# Side-chain swaps in a minibinder against ribosomal protein bL21

The target is large ribosomal subunit protein bL21.

Target sequence: MYAVLTTGGKQYRVQEGDVLFVEKLNAEVDSTVELTEVLAVAKDGEIKVGAPVVEGAKVVAKVLAQGKAKKVVVFKYKRKKDYRRKNGHRQPYTKIVIEKIEA

Starting binder sequence: GIFIIDLRSEDYKKKYEEEQKRFNKALKSGKFSYIFLMVYDEETERYSHLYIFKIKNKEIVGVESFENLSVEEVLEIIRKFQ

Here is the predicted structure of the unmutated complex.
Amino acid sequence: MYAVLTTGGKQYRVQEGDVLFVEKLNAEVDSTVELTEVLAVAKDGEIKVGAPVVEGAKVVAKVLAQGKAKKVVVFKYKRKKDYRRKNGHRQPYTKIVIEKIEA
Amino acid sequence: GIFIIDLRSEDYKKKYEEEQKRFNKALKSGKFSYIFLMVYDEETERYSHLYIFKIKNKEIVGVESFENLSVEEVLEIIRKFQ
Repeated sequence: MYAVLTTGGKQYRVQEGDVLFVEKLNAEVDSTVELTEVLAVAKDGEIKVGAPVVEGAKVVAKVLAQGKAKKVVVFKYKRKKDYRRKNGHRQPYTKIVIEKIEA
Repeated sequence: GIFIIDLRSEDYKKKYEEEQKRFNKALKSGKFSYIFLMVYDEETERYSHLYIFKIKNKEIVGVESFENLSVEEVLEIIRKFQ
């Protein structure tokens, strides 16, 4: 059993028990979130596909952590290089565990 | 190869089960690396949604999604996969 979901404009193929990093969710660590933008659910050799979403489907997940990804920094040798690049954008993320796929 | 399901939003509920069967048949066939699911909104004359499901070993292994595309934009995307 797996589901394909969208959150934060990105898509994920998930199974129950999966741990993954998604675009930031505004939820407290240890809280439960319901992800309802489910594009597909595969169960018992059949797949349900949404147009746009599978009605009545949701993915229940627990928030494990909130963080920011390390940026990739391209260093140039610079005696006067802009130090703001080291304080550049780090993409926020939320670490979650998939607890249940309801379809 | 690609398989395309092109739905009109006004016909969606009436054709939902039929299109589910077409999707499953295409997936189980093993013939297609991509299945496109496209929803056309006649009120806006645009595709409200385009999903590109990547298929491997008769399973969905990835998806890209696009929203609010002109017909021209959808055709251009399709060309990239042909």

All structures and binding outcomes here are predictions from a modeled interface, not measurements.

## 1. Q20R, H49N and E59Q

The model suggests that Q20R, H49N and E59Q together greatly loosen binding relative to the starting binder. Originally, binder Q20 hydrogen-bonds to the backbone of target V49, binder H49 rests on target P52, and binder E59 forms a salt bridge with target R13. The mutant cannot be placed reliably, and no single swap can be blamed. The starting binder remains the working design.

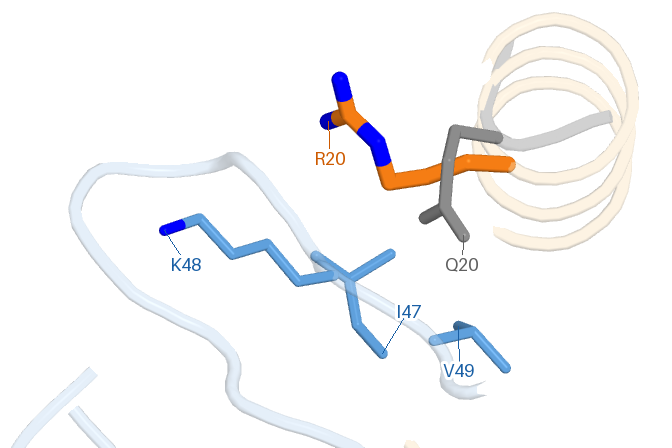
Q20R near target I47, K48 and V49, with the old side chain gray, the new one orange and target residues blue. Only one of the repeated predictions is pictured each time, with dashes for its possible hydrogen bonds; the text goes by what most predictions agree on, which may be fewer bonds.

## 2. K28H

K28H is best viewed as neutral for predicted binding. In binder helix 1, histidine keeps the lysine's hydrogen bond to the backbone of target G45 but loses its salt bridge with target E46, suggesting that this charge pair contributes little. The swap is not kept.

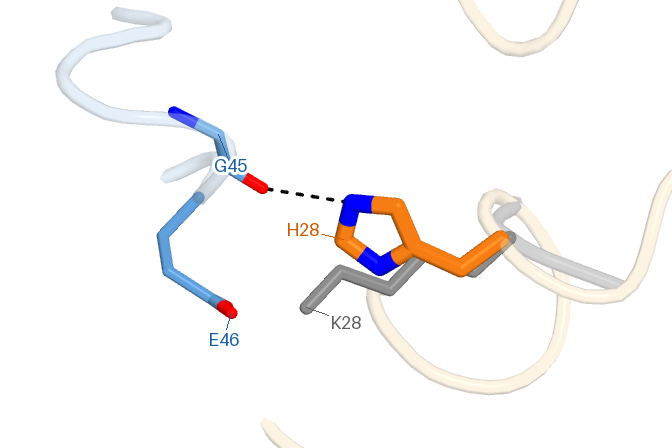
K28H beside target G45 and E46.

## 3. Y12E, N24H and Y51R

For Y12E, N24H and Y51R, the predicted outcome is a loss of affinity. Binder E12 only grazes target A51, where tyrosine packed, and binder H24 lacks asparagine's hydrogen bond to the backbone of target I47. Binder R51 still lies against target L39 and P52 and adds a bond to the latter's backbone, but binder K28 and S65 lose polar contacts. The losses appear to outweigh the gains, and the working design stands.

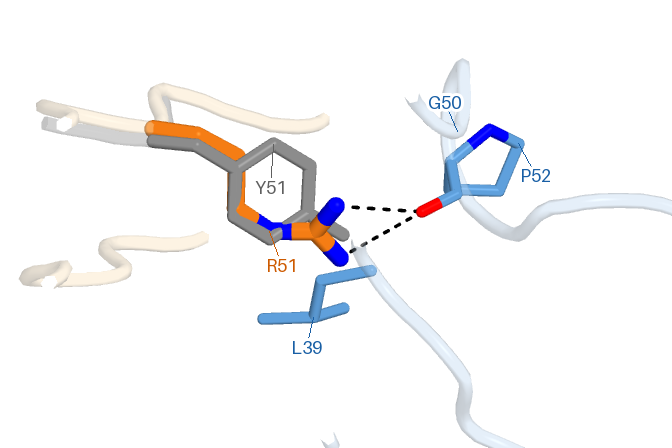
Y51R with target L39, G50 and P52.

## 4. L7I, Y12L and I60L

With L7I, Y12L and I60L installed, the binder is expected to be far inferior. Beforehand, binder L7 brushes target A51 and binder Y12 packs against it. Binder I60 makes backbone hydrogen bonds with target Y2 and R13 and nestles against target Y2, V4 and I47. The mutant has no dependable bound arrangement and is dropped. All the new residues are hydrophobic, so shape may matter at one or more of these sites.

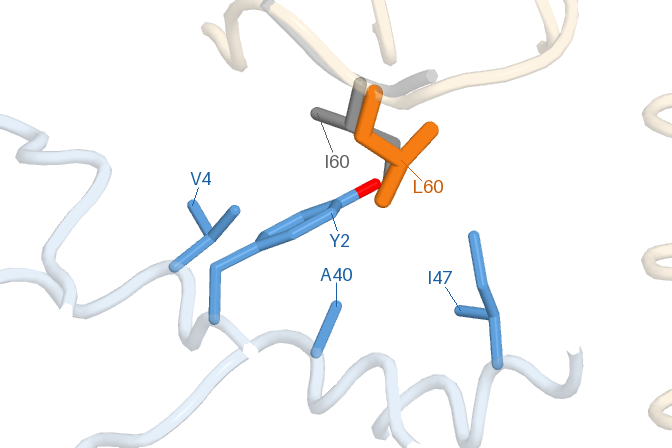
I60L among target Y2, V4, A40 and I47.

## 5. V39W

V39W is predicted to improve binding. On binder strand 2, valine reaches only target A51, whereas tryptophan spans the target loop of G50, A51 and P52. Packing on target V49 shifts from binder Q20 and F53 to binder L37, and binder S65 loses its hydrogen bond to target Q11. The broad ring's coverage of the loop probably outweighs these losses. This mutant becomes the working design.

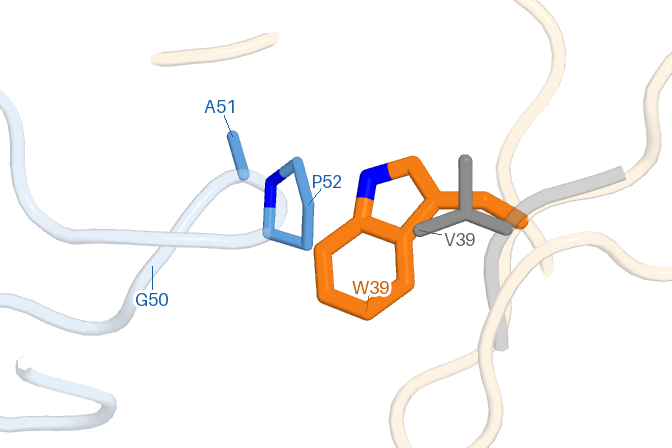
V39W against target G50, A51 and P52.

## 6. E19Q, F23I and Y51I

The computed reading of E19Q, F23I and Y51I is a probable loss of affinity. Binder position 19 gives up faint contacts with target V49, G50 and A51. Binder I23 keeps target V49 but no longer reaches target I47, while binder I51 retains its packing but has no hydroxyl to bond with the backbone of target P52, as tyrosine does in the working design. Any of these losses could contribute, and none of the swaps is retained.

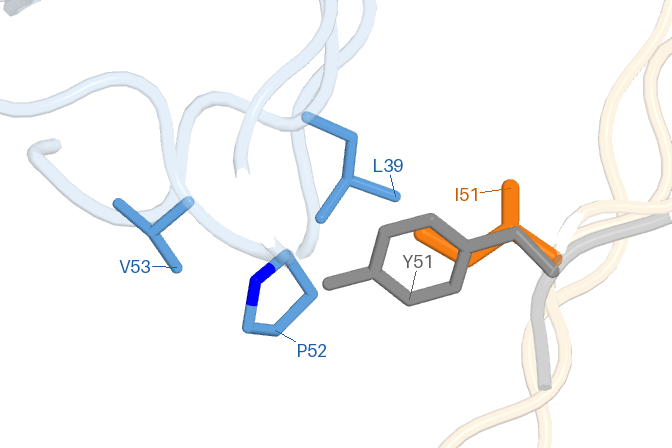
Y51I near target L39, P52 and V53.

## 7. V63A

The modeled complex suggests that V63A tightens binding. Valine on binder strand 4 touches target V4, Q11 and L39, and alanine keeps only Q11. However, binder F53 now packs against target L39 and A40, and binder S65 gains a backbone hydrogen bond with target Q11. The smaller side chain may let its neighbors settle closer. V63A joins the working design.

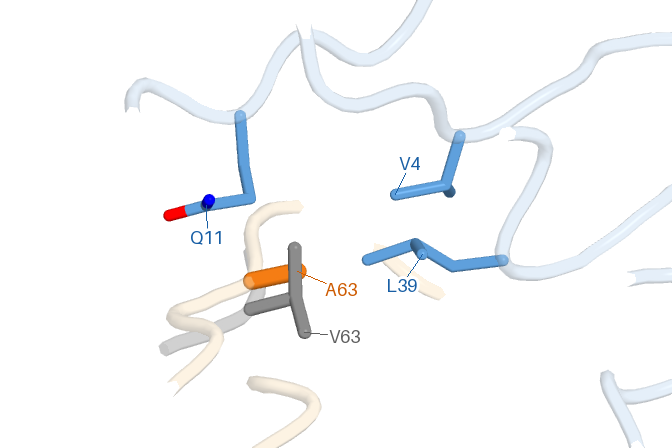
V63A with target V4, Q11 and L39.

## 8. E67R

E67R counts as a neutral swap in the prediction. Glutamate on binder strand 4 sits near the similarly charged target E37. Arginine removes that pairing but finds no stable partner, so the repulsion seems to cost little. The working design keeps glutamate.

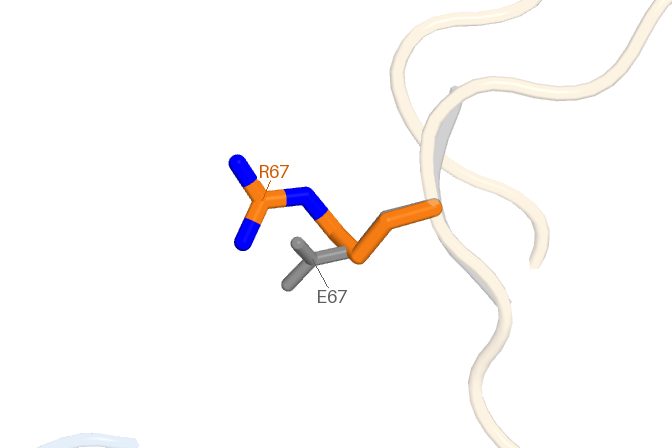
E67R, with no target residue close enough to draw.

## 9. E59Y

For E59Y, the prediction is a large loss of affinity. Glutamate on binder strand 4 lies against target Y2 and pairs with target R13, while the mutant yields no trustworthy complex. A bulky, uncharged ring may fit poorly here, although there are no new contacts to confirm this. The swap is discarded.

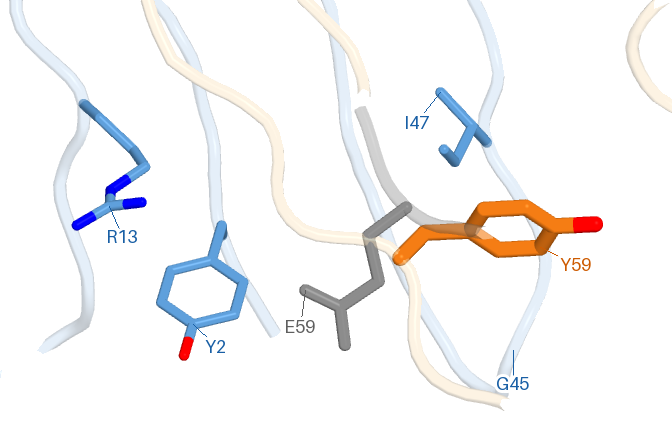
E59Y near target Y2, R13, G45 and I47.

## 10. V61D

With V61D in place, the binder is expected to be equivalent. Both side chains, on binder strand 4, only skim target R13. Binder E59 trades its salt bridge with that arginine for a hydrogen bond to target Y2, and binder K28 loses its bridge to target E46. Neither bridge therefore seems essential. The working design is unchanged.

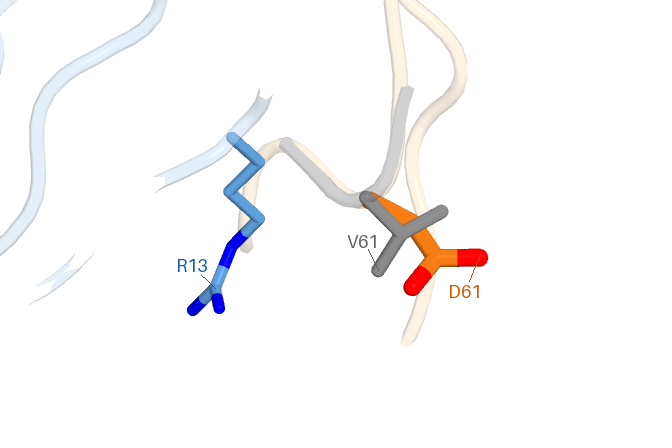
V61D beside target R13.

## 11. H49E

H49E has no appreciable effect on predicted binding. Glutamate rests on target P52 as histidine does, which suggests that this site on binder strand 3 tolerates quite different chemistry. The swap is not carried forward.

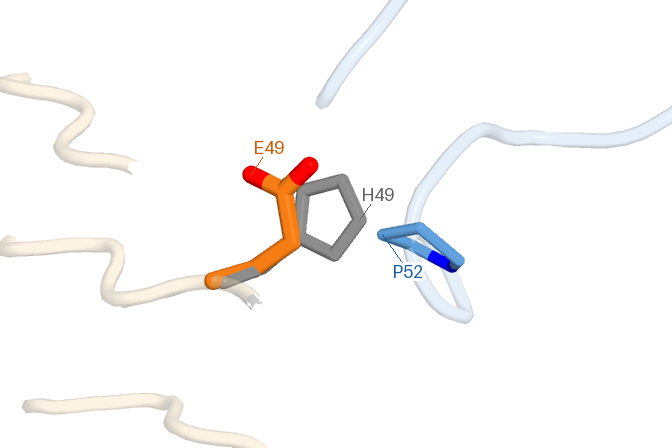
H49E beside target P52.

## 12. Q20N, H49A and Y51N

Modeling of Q20N, H49A and Y51N points to a probable gain in affinity. Binder N20 hydrogen-bonds to the backbones of target I47 and V49, where glutamine bonded only to V49. Binder A49 still touches target P52, and binder N51 keeps the bond to that proline's backbone while giving up tyrosine's packing.

Elsewhere, target V49 gains a backbone bond from binder Y16 and packing from binder F53. Binder S65 loses its bond to target Q11, and binder E67 no longer sits close to target E37. Shorter side chains may allow a closer fit to the target backbone, but no swap can be credited alone. All three enter the working design.

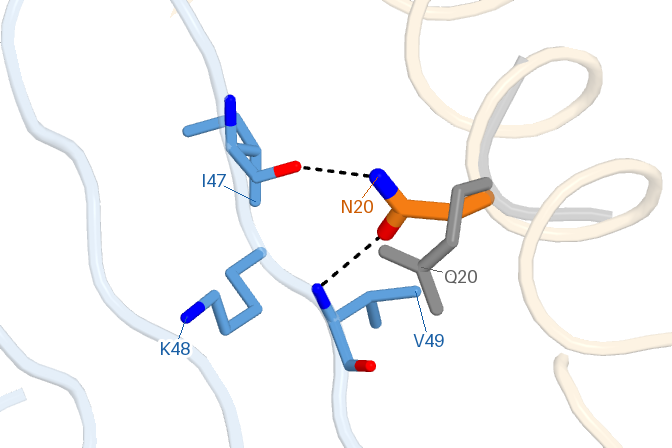
Q20N alongside target I47, K48 and V49.

## 13. K13R, K21R and E67R

The model suggests that K13R, K21R and E67R sharply loosen binding. In the working design, binder K13 makes only glancing contact with target E55, and binder K21 and E67 have no lasting target partners. The mutant has no reliable placement, which these sparse contacts do not explain. It is set aside.

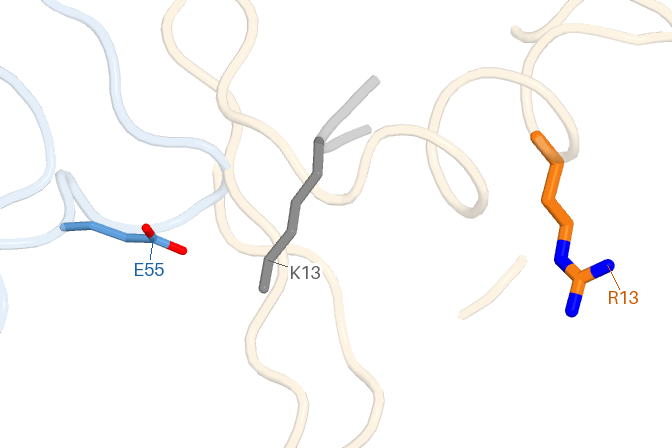
K13R near target E55, with the mutant overlaid on the working design's pose.

## 14. E67R

E67R alone now amounts to a severe downgrade in predicted binding. Binder E67 has no steady target contact, yet replacing it leaves no credible complex, so the contacts offer no explanation. This swap could suffice to account for mutant 13. Its neutrality in mutant 8 suggests that its effect depends on the rest of the binder. Glutamate stays.

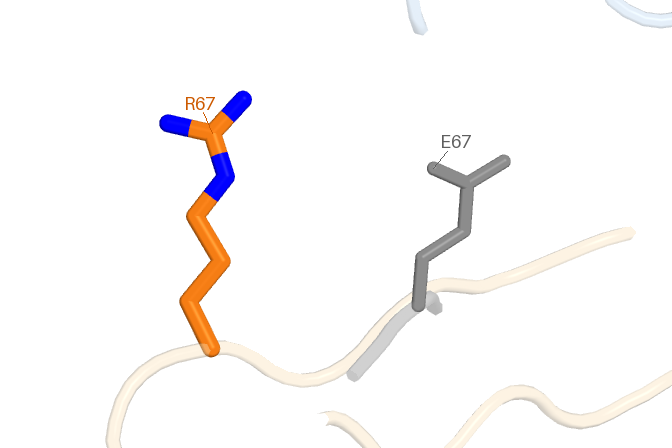
E67R overlaid on the working design's pose, with no target residue near enough to show.

## 15. S70T

For S70T, the predicted outcome is essentially unchanged affinity. Neither serine nor threonine in this binder loop engages the target consistently, so the added methyl group presumably has nothing to meet. The swap is not adopted.

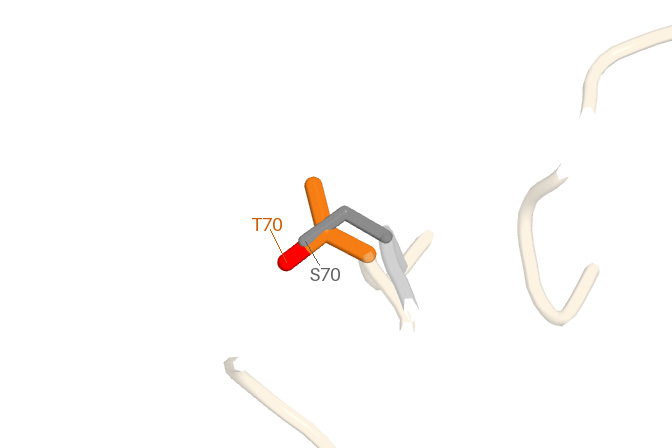
S70T, with no target residue within drawing range.

## 16. Y12F

Carrying Y12F, the binder is expected to bind about equally well. The ring on binder helix 1 still covers target A51, so the hydroxyl appears dispensable. Meanwhile, binder E59 exchanges its packing on target Y2 and its bridge to target R13 for a hydrogen bond to Y2. The working design retains tyrosine.

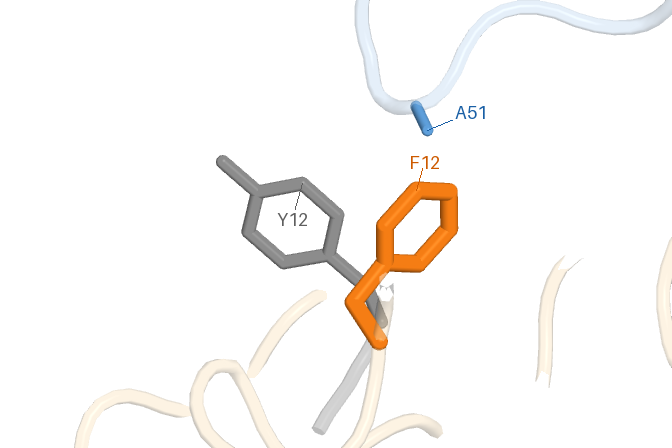
Y12F against target A51.

## 17. F23W

F23W weakens computed binding. Like phenylalanine, tryptophan on binder helix 1 contacts target I47 and V49, but binder K28 loses its bridge to target E46 and binder E59 its packing on target Y2. Similar losses are tolerated in other mutants, so they explain little, and the larger ring may simply fit less well. Phenylalanine is kept.

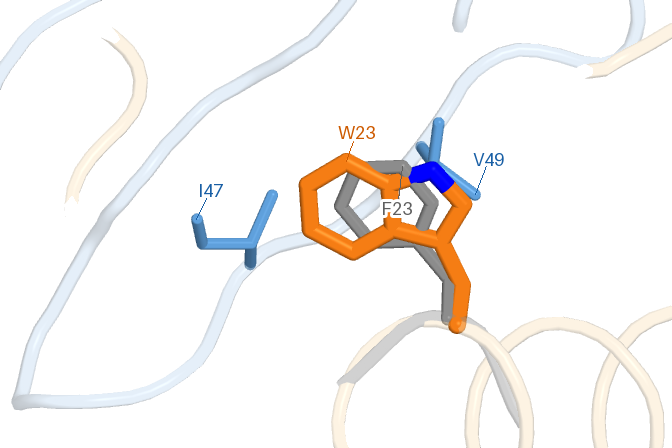
F23W against target I47 and V49.

## 18. N20D, L27K and A63S

The computed assessment of N20D, L27K and A63S is a probable steep drop in affinity. Before the swaps, binder N20 bonds to the backbones of target I47 and V49, binder L27 lightly touches target I47, and binder A63 meets target Q11. No convincing complex emerges afterward. Aspartate lacks asparagine's side-chain hydrogen-bond donor, a plausible cause, but the added polarity at the other two sites may also matter. The mutant is rejected.

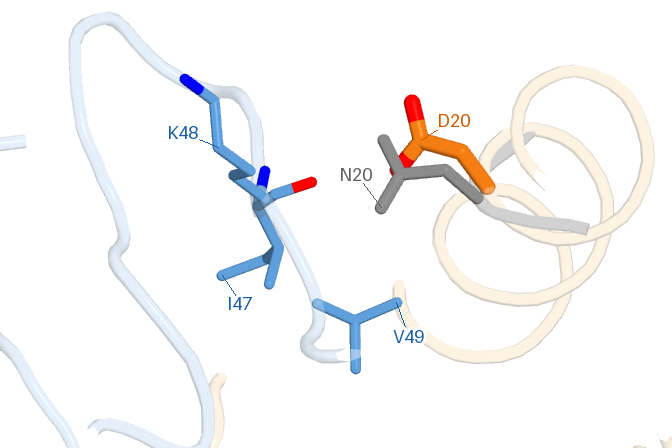
N20D near target I47, K48 and V49, with the mutant overlaid on the working design's pose.

## Final design and target preferences

The best design is mutant 12, which carries Q20N, V39W, H49A, Y51N and V63A. It has a confidently modeled interface and is predicted to bind far better than the starting binder.

Final sequence: GIFIIDLRSEDYKKKYEEENKRFNKALKSGKFSYIFLMWYDEETERYSALNIFKIKNKEIVGAESFENLSVEEVLEIIRKFQ

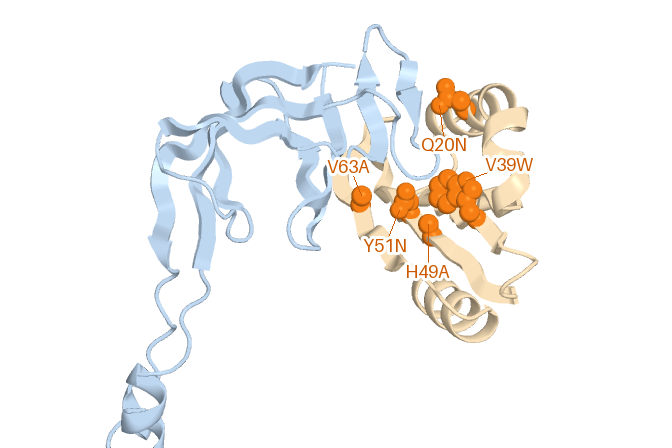
The final complex, with the target pale blue, the binder pale orange and side chains that differ from the start as orange spheres.

The predictions favor a binder that covers the target stretch from I47 to P52 with nonpolar surface while hydrogen-bonding to its backbone. On the binder, this means an aromatic ring at 12, phenylalanine at 23 and 53, and tryptophan at 39, with Y16 and asparagines at 20, 24 and 51 supplying the bonds. At a second patch, binder I60 packs against target Y2, V4 and I47 and makes backbone bonds with target Y2 and R13, supported by binder E59 and a small alanine at 63. Binder positions 28, 49, 61 and 70 appear more permissive.

The predictions disfavor tryptophan at binder position 23, tyrosine at 59 and, in the final sequence, arginine at 67. F23I, I60L and N20D also warrant caution, although each is tested only alongside other swaps.